The surface this nanobody covers on its target, an ASCH domain-containing protein from Actinomycetes, spans helices and neighbouring loops. Basic side chains lie along one stretch and acidic ones along another, with hydrophobic residues among them.

Target sequence: MTERRINIRKPYFDLIKNGVKTVEVRVGYPGMRKIAAGQVLVFRSGDESCRTEVVKVVEYPSFEAMADAEDIAAIGGDMGRGELLAACRDIYPPEKEALGVLAIHLRRPTT

Starting nanobody: EVQLVESGGGLVQPGRSLTLSCAASGFTFRAFFMGWYRQAPGKQRELVAAILGKYIYYADSVKGRFTISRDNAKNSIYLQMNSLRPEDTALYYCAREPFHSDSEDGLYWGQGTQVTVSS

In silico complex, binder last:
């Protein structure tokens, strides 16, 4: 399975590297829908990288459904449900949400 | 409209302190990592510190000297800069980091505040 590289901002990169952030939230662009369990995702920030393995991908019809089902702390926020929803909607307009909401569950490899 | 307004920069002697402030508006402030970046002349912009709730990042070059803090009630972050060195001279920017890992969405910058550390 080919490694997939994903650029990420340094503060969120550190949360993934430290094991605090174990769920990445994306909208259902065709490229994102190719991500599957067992795939290696390499998160990159500047010259640093962090290898992760996809545990599972869960699809939701909305950010609300995702927020109700997922552990908000695992997404990398110290925030409540309302704040998470506001942040998602700030970034993604309704037509992007309509593509589907993907919760990509990650772990650090034990190698 | 997202707005970030920095203040508190100035000219100081080595070994002295400054406190930078950033006032934010136009978004759900508590939900986002907020950060301080700096750019010295001829250098790339670098992340100095970032904060979201209990999660705090510092660049190695400022650990132990700089402290980032956040007041969600005032929609503000602060950077306490102690033991300033000439190499800390830079334009300091407040930033709202994207919520998710897509670095191209949701990033906003202030206009910056100049810090000059010189004898």
């Amino acid at each position: 399975m080919t490694e997939r590289r994903i650029n990420i901002r340094k503060p969120y990169f550190d949360l993934i590297k430290n094991g605090v952030k174990t769920v990445e939230v994306r909208v259902g662009y065709p490229g994102m829908r190719k991500i599957a369990a067992g795939q290696v995702l390499v998160f990159r920030s500047g010259d640093e990288s962090c290898r992760t393995e996809v545990v599972k991908v869960v699809e939701y019809p909305s950010f609300e459904a995702m927020a109700d089902a997922e552990d908000i702390a695992a997404i990398g926020g110290d925030m409540g449900r309302g704040e998470l929803l506001a942040a998602c909607r700030d970034i993604y307009p309704p037509e992007k949400e309509a593509l589907g909401v993907l919760a990509i569950h990650l772990r650090r490899p034990t190698t | 409209e997202v707005q970030l307004v920095e203040s508190g920069g100035g000219l100081v002697q080595p070994g002295r302190s400054l406190t930078l402030s950033c006032a934010a508006s136009g978004f759900t402030f508590r939900a986002f990592f907020m950060g301080w970046y700096r750019q010295a002349p001829g250098k790339q912009r670098e992340l100095v510190a970032a904060i979201l709730g209990k999660y705090i990042y510092y660049a190695d070059s400022v650990k132990g000297r700089f402290t980032i803090s956040r007041d969600n009630a005032k929609n503000s972050i602060y950077l306490q800069m102690n033991s300033l060195r000439p190499e800390d001279t830079a334009l300091y920017y407040c930033a709202r980091e994207p919520f998710h890992s897509d670095s191209e969405d949701g990033l906003y910058w202030g206009q910056g505040t100049q810090v000059t550390v010189s004898s």

Numbering runs sequentially along each chain, not by an antibody scheme. All structures and outcomes here are model predictions rather than experimental results. Each variant is made from, and compared with, the parent, meaning the best design so far.

Q: For the L52R variant, in CDR2, which way does predicted binding move?

A: Upward: it improves. Leucine only grazes the target's G76–D78 loop, whereas arginine forms a salt bridge with D78, hydrogen-bonds to the G76 backbone and rests against M79. A long, positive hydrogen-bond donor appears to suit this acidic loop. L52R is carried forward.

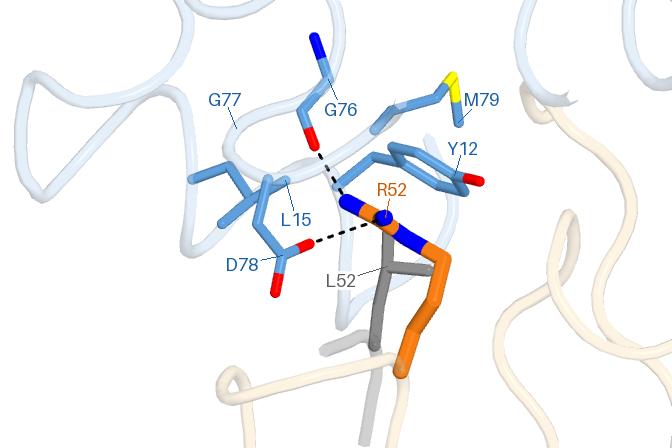
L52R beside target G76, D78 and M79, with the old side chain gray, the new one orange and target residues blue. Dashes in these pictures mark polar contacts in a single prediction; the discussion ignores those that don't recur across predictions.

Q: Would you expect T28I, in CDR1, to loosen the binder's hold?

A: No, the modelled hold tightens. Both side chains lie against A86 in a target helix, and isoleucine is plausibly the better partner for alanine's methyl group. In CDR3, binder H100 and D102 also gain contacts with target I8 and N7. T28I stays.

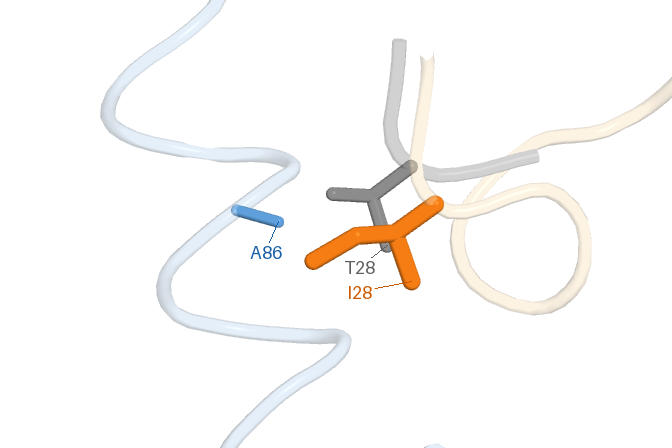
T28I next to target A86.

Q: Hypothetically, would E97F, P98R and F99M together, in CDR3, make binding worse or better?

A: Better, by prediction. F97 trades glutamate's salt bridge with target R9 for packing against it, and still touches P11. R98 leaves proline's contact with R9 to engage target D90 through a salt bridge and a hydrogen bond to its backbone. M99 keeps target Y12, A87, C88 and I91 but gives up I75, M79 and L84. No single replacement can take the credit, and all three enter the parent.

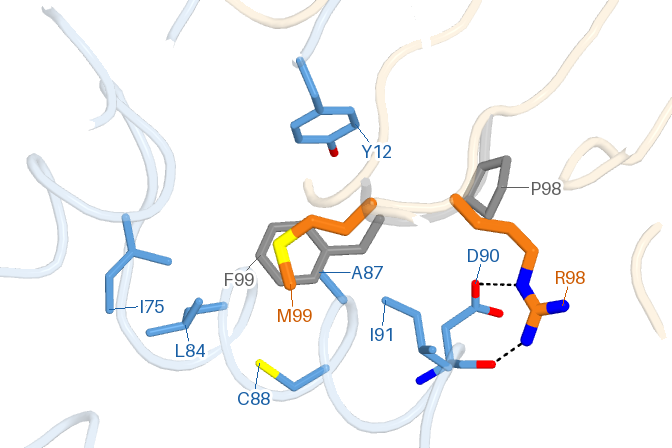
F99M and P98R among target Y12, A87, C88, D90 and I91.

Q: What is the verdict on M99R, H100G and E104D, all in CDR3?

A: Detrimental to predicted binding. R99 gains a salt bridge with target E24, but leaves A87 and C88 and approaches the like charges of K21 and R26. G100 loses histidine's hydrogen bonds to target Y92 and the V25 backbone, while position 104 has little contact either way. Repulsion and the missing ring may both contribute. The parent stands.

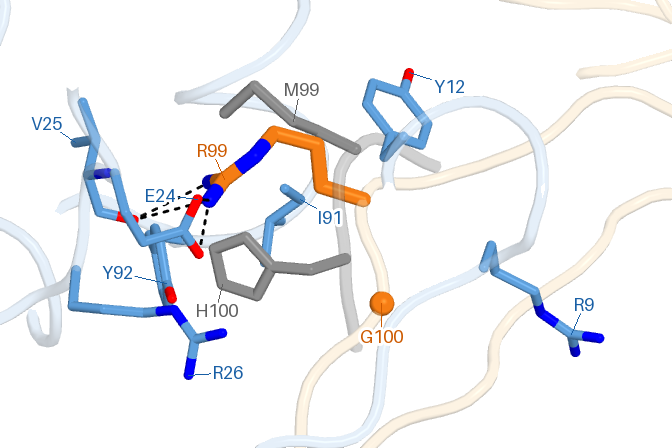
M99R and H100G near target E24, V25, R26 and Y92.

Q: In which direction, if any, does R30G in CDR1 shift binding?

A: Predicted binding stays about the same. Glycine gives up the salt bridge with target E83 and hardly reaches that residue, which suggests the pairing adds little, as is common for charges exposed to water. The parent keeps R30.

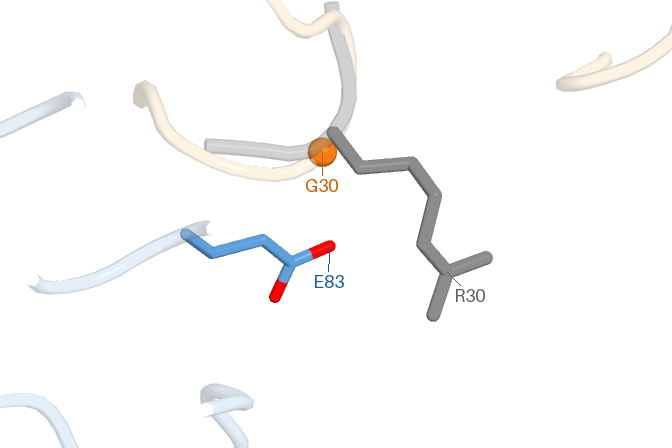
R30G beside target E83.

Q: Should Y57S, in CDR2, be expected to loosen the hold?

A: No, it is predicted to tighten it. Serine preserves tyrosine's contact with target K10 and adds a hydrogen bond to D14, so the shorter side chain seems to place its hydroxyl better against this helix. Elsewhere, binder A50 meets target P11, and binder D102 forms a salt bridge with target R26. Y57S joins the parent.

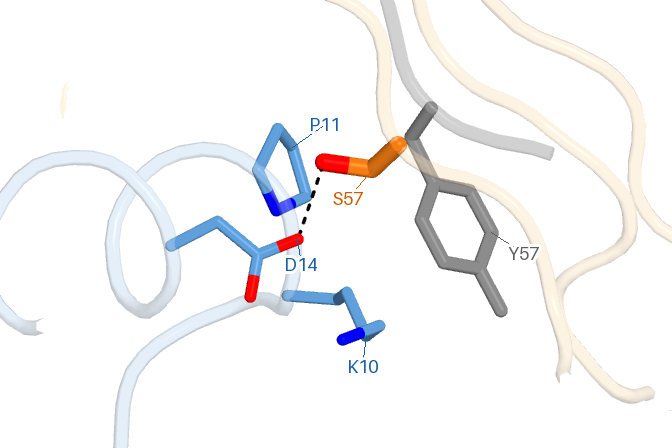
Y57S with target K10, P11 and D14.

Q: Would R98K, in CDR3, make this a worse binder or a better one?

A: Neither, in the model. Lysine stays against target I91 but loses arginine's interactions with D90, while binder S103 gains a backbone hydrogen bond with target R9. The D90 contacts from this position look dispensable, at least when the positive charge remains. R98 is retained.

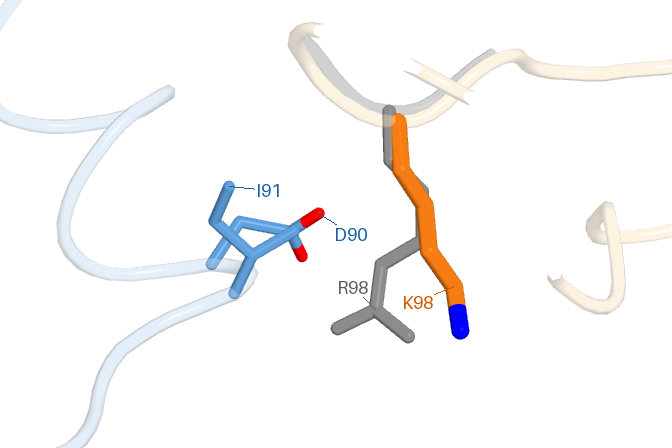
R98K alongside target D90 and I91.

Q: What is the verdict on A50L and G53K in CDR2, combined with R98T in CDR3?

A: Strongly detrimental to computed binding. L50 touches target P11 as alanine does, and K53 adds a salt bridge with target E83, but T98 loses arginine's grip on D90 and I91. Binder Y55 also lets go of target V20, G77 and the D78 backbone, bonding to D14 instead. Added bulk may disturb CDR2, though the three effects cannot be separated. None is kept.

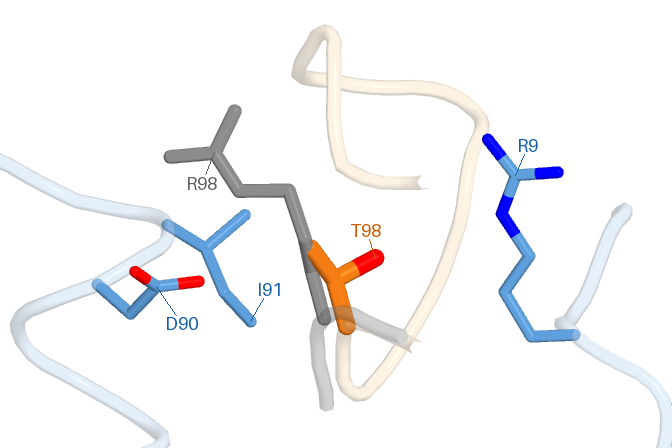
R98T near target R9, D90 and I91.

Q: For D105E, in CDR3, what is the direction of any change in binding?

A: No clear change is predicted. Aspartate only brushes target I91, and glutamate only brushes R9. The salt bridge between binder D102 and target R26 disappears without evident cost. The parent is unchanged.

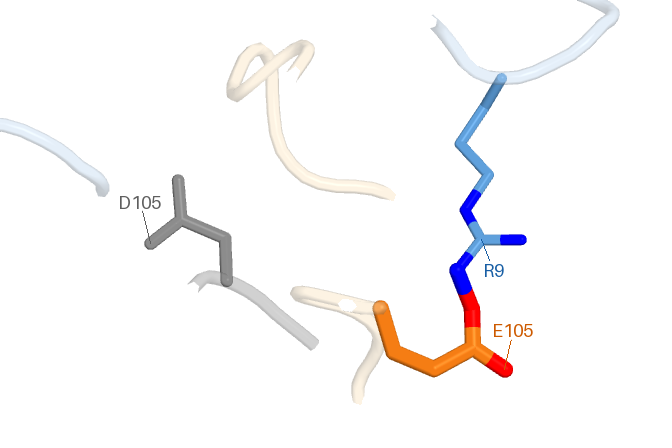
D105E near target R9, with the old binder laid onto the new pose.

Q: Would you expect A31L in CDR1, with H100M and L107Q in CDR3, to loosen the hold?

A: Yes, the predicted hold loosens greatly. L31 and Q107 keep their target partners, E83 and R9. M100 lies against target V25, C88 and I91 but lacks histidine's hydrogen bonds, and binder F32 loses target A87. Lost polar contacts or crowding in CDR1 could be responsible. The variant is set aside.

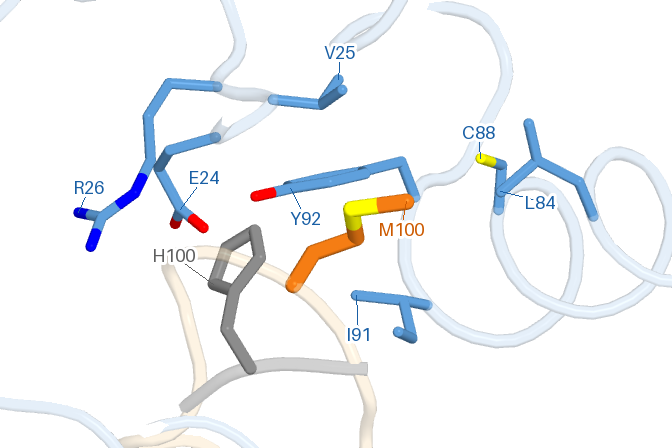
H100M among target V25, R26, C88, I91 and Y92.

Q: Hypothetically, would A31I alone make binding worse or better?

A: Far worse, the model predicts. Isoleucine touches target E83 just as alanine does, yet other contacts suffer: binder F32 leaves target A87, R98 loses its packing against D90, and H100 loses its hydrogen bond to the V25 backbone. A bulky side chain here probably pushes the binder off the helix. A31 stays.

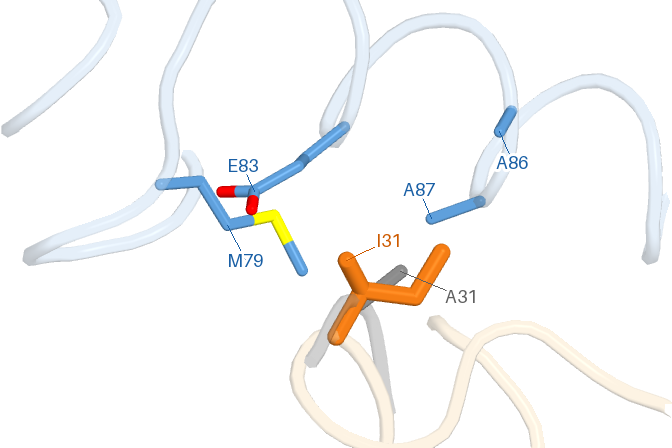
A31I beside target M79, E83, A86 and A87.

Q: What is the verdict on F32V and F33I in CDR1, plus S57Y in CDR2?

A: Highly detrimental, by prediction. In the parent, F32 covers target A87 and D90, F33 covers P11, Y12 and L15, and S57 bonds to D14. The variant cannot be placed reliably on the target, so its contacts are unknown. Removing both phenylalanine rings is a plausible cause, but S57Y also reverses an earlier gain. The parent remains.

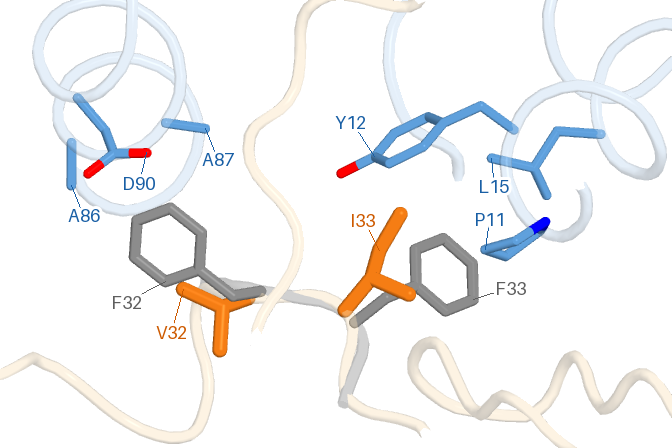
F33I and F32V near target P11, Y12, L15, A87 and D90, with the variant laid onto the parent's pose.

Q: Which way does binding go with R52F, in CDR2?

A: Downward: predicted binding deteriorates sharply. Phenylalanine contacts target D78 and M79 but can supply neither the salt bridge nor the hydrogen bond to G76, and binder Y55 loses its bond to the D78 backbone. Since leucine also trails arginine, this loop seems to reward polar interactions over hydrophobic bulk. R52 is kept.

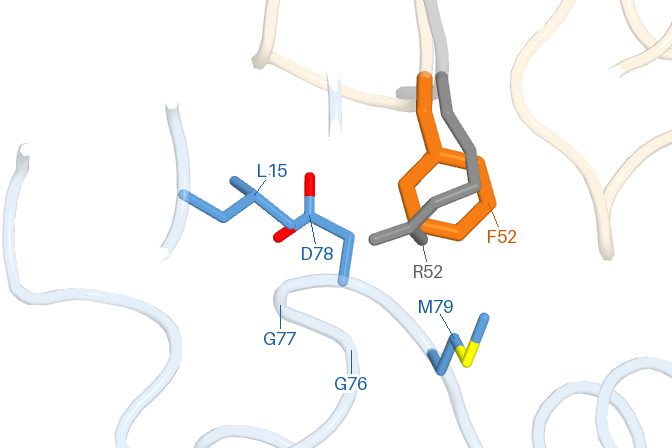
R52F with target G76, G77, D78 and M79.

Q: Would F97L, in CDR3, be likely to loosen the hold?

A: Yes, the computed hold loosens. Leucine meets the same target residues, R9 and P11, and binder S57 even gains a contact with P11, so the contacts do not explain the result. Perhaps a flat ring fits arginine and proline better. F97 stays.

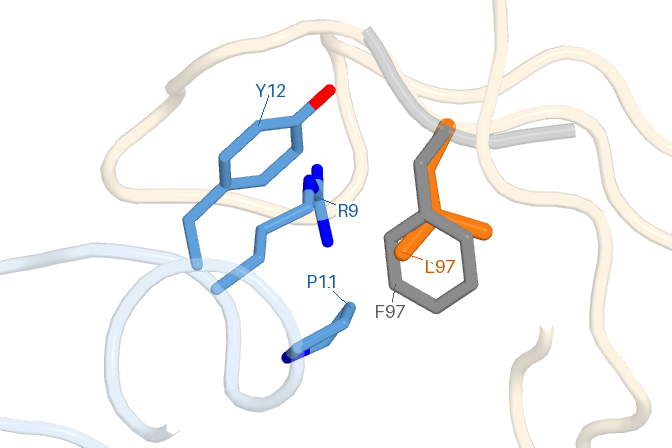
F97L beside target R9, P11 and Y12.

Q: Would R30Y and A31L in CDR1, with S101Y in CDR3, make binding worse or better?

A: Much worse, as modelled. Y30 replaces the salt bridge to target E83 with packing, and L31 still touches E83. Y101 leaves serine's partner, R9, for target I8, Y12, K21 and E24. Meanwhile binder F32 loses target A87 and R98 loses packing against D90, as in both other variants that enlarge position 31. That pattern casts suspicion on A31L without isolating it. None is carried forward.

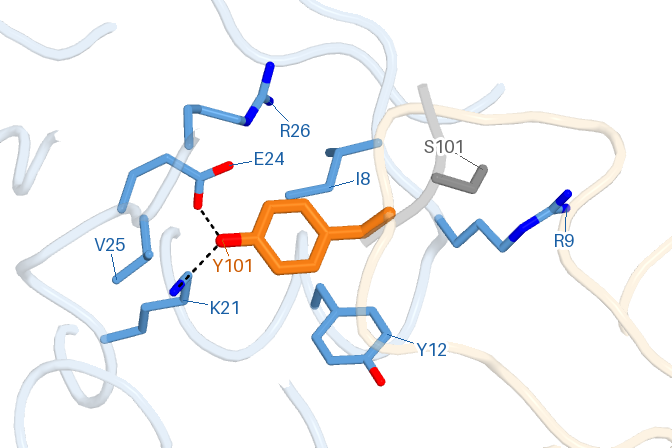
S101Y among target I8, R9, Y12, K21 and E24.

Q: What is the verdict on Y55R, in CDR2?

A: Severely detrimental to predicted binding. Tyrosine lies across target L15, V20, G77 and D78 and hydrogen-bonds to the D78 backbone. The arginine variant yields no dependable placement, so one can only infer that this partly hydrophobic patch prefers the ring to a flexible, charged chain. The parent keeps Y55.

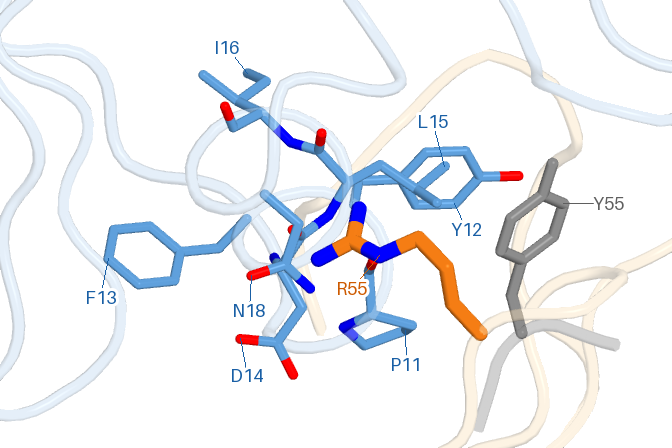
Y55R near target Y12, D14 and L15, with the variant laid onto the parent's pose.

The best design overall carries T28I, L52R, Y57S, E97F, P98R and F99M. It is predicted to bind far better than the starting nanobody, with a confidently modelled interface.

Its sequence: EVQLVESGGGLVQPGRSLTLSCAASGFIFRAFFMGWYRQAPGKQRELVAAIRGKYISYADSVKGRFTISRDNAKNSIYLQMNSLRPEDTALYYCARFRMHSDSEDGLYWGQGTQVTVSS

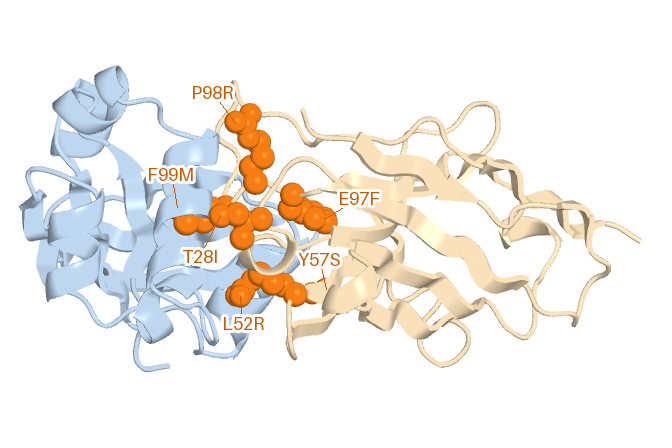
The whole final complex, with the target pale blue, the binder pale orange and side chains that differ from the start as orange spheres.

Against this target, the predictions favor an interface shared among all three CDRs. In CDR2, that means arginine at 52 for the target's D78 loop, tyrosine at 55 over L15 and V20, and a small hydrogen-bonding serine at 57 facing D14. In CDR1, they favor isoleucine at 28 and a small alanine at 31, probably with aromatic rings at 32 and 33. In CDR3, they favor phenylalanine at 97 against target R9 and P11, and accept arginine or lysine at 98. Hydrophobic methionine at 99 and hydrogen-bonding histidine at 100 have support only from combined replacements.

Binder positions 30 and 105 tolerate the changes tried. The predictions argue against bulk at 31, a hydrophobic residue at 52, arginine at 55 and leucine at 97, and they suggest caution whenever a new salt bridge comes at the price of established packing and hydrogen bonds.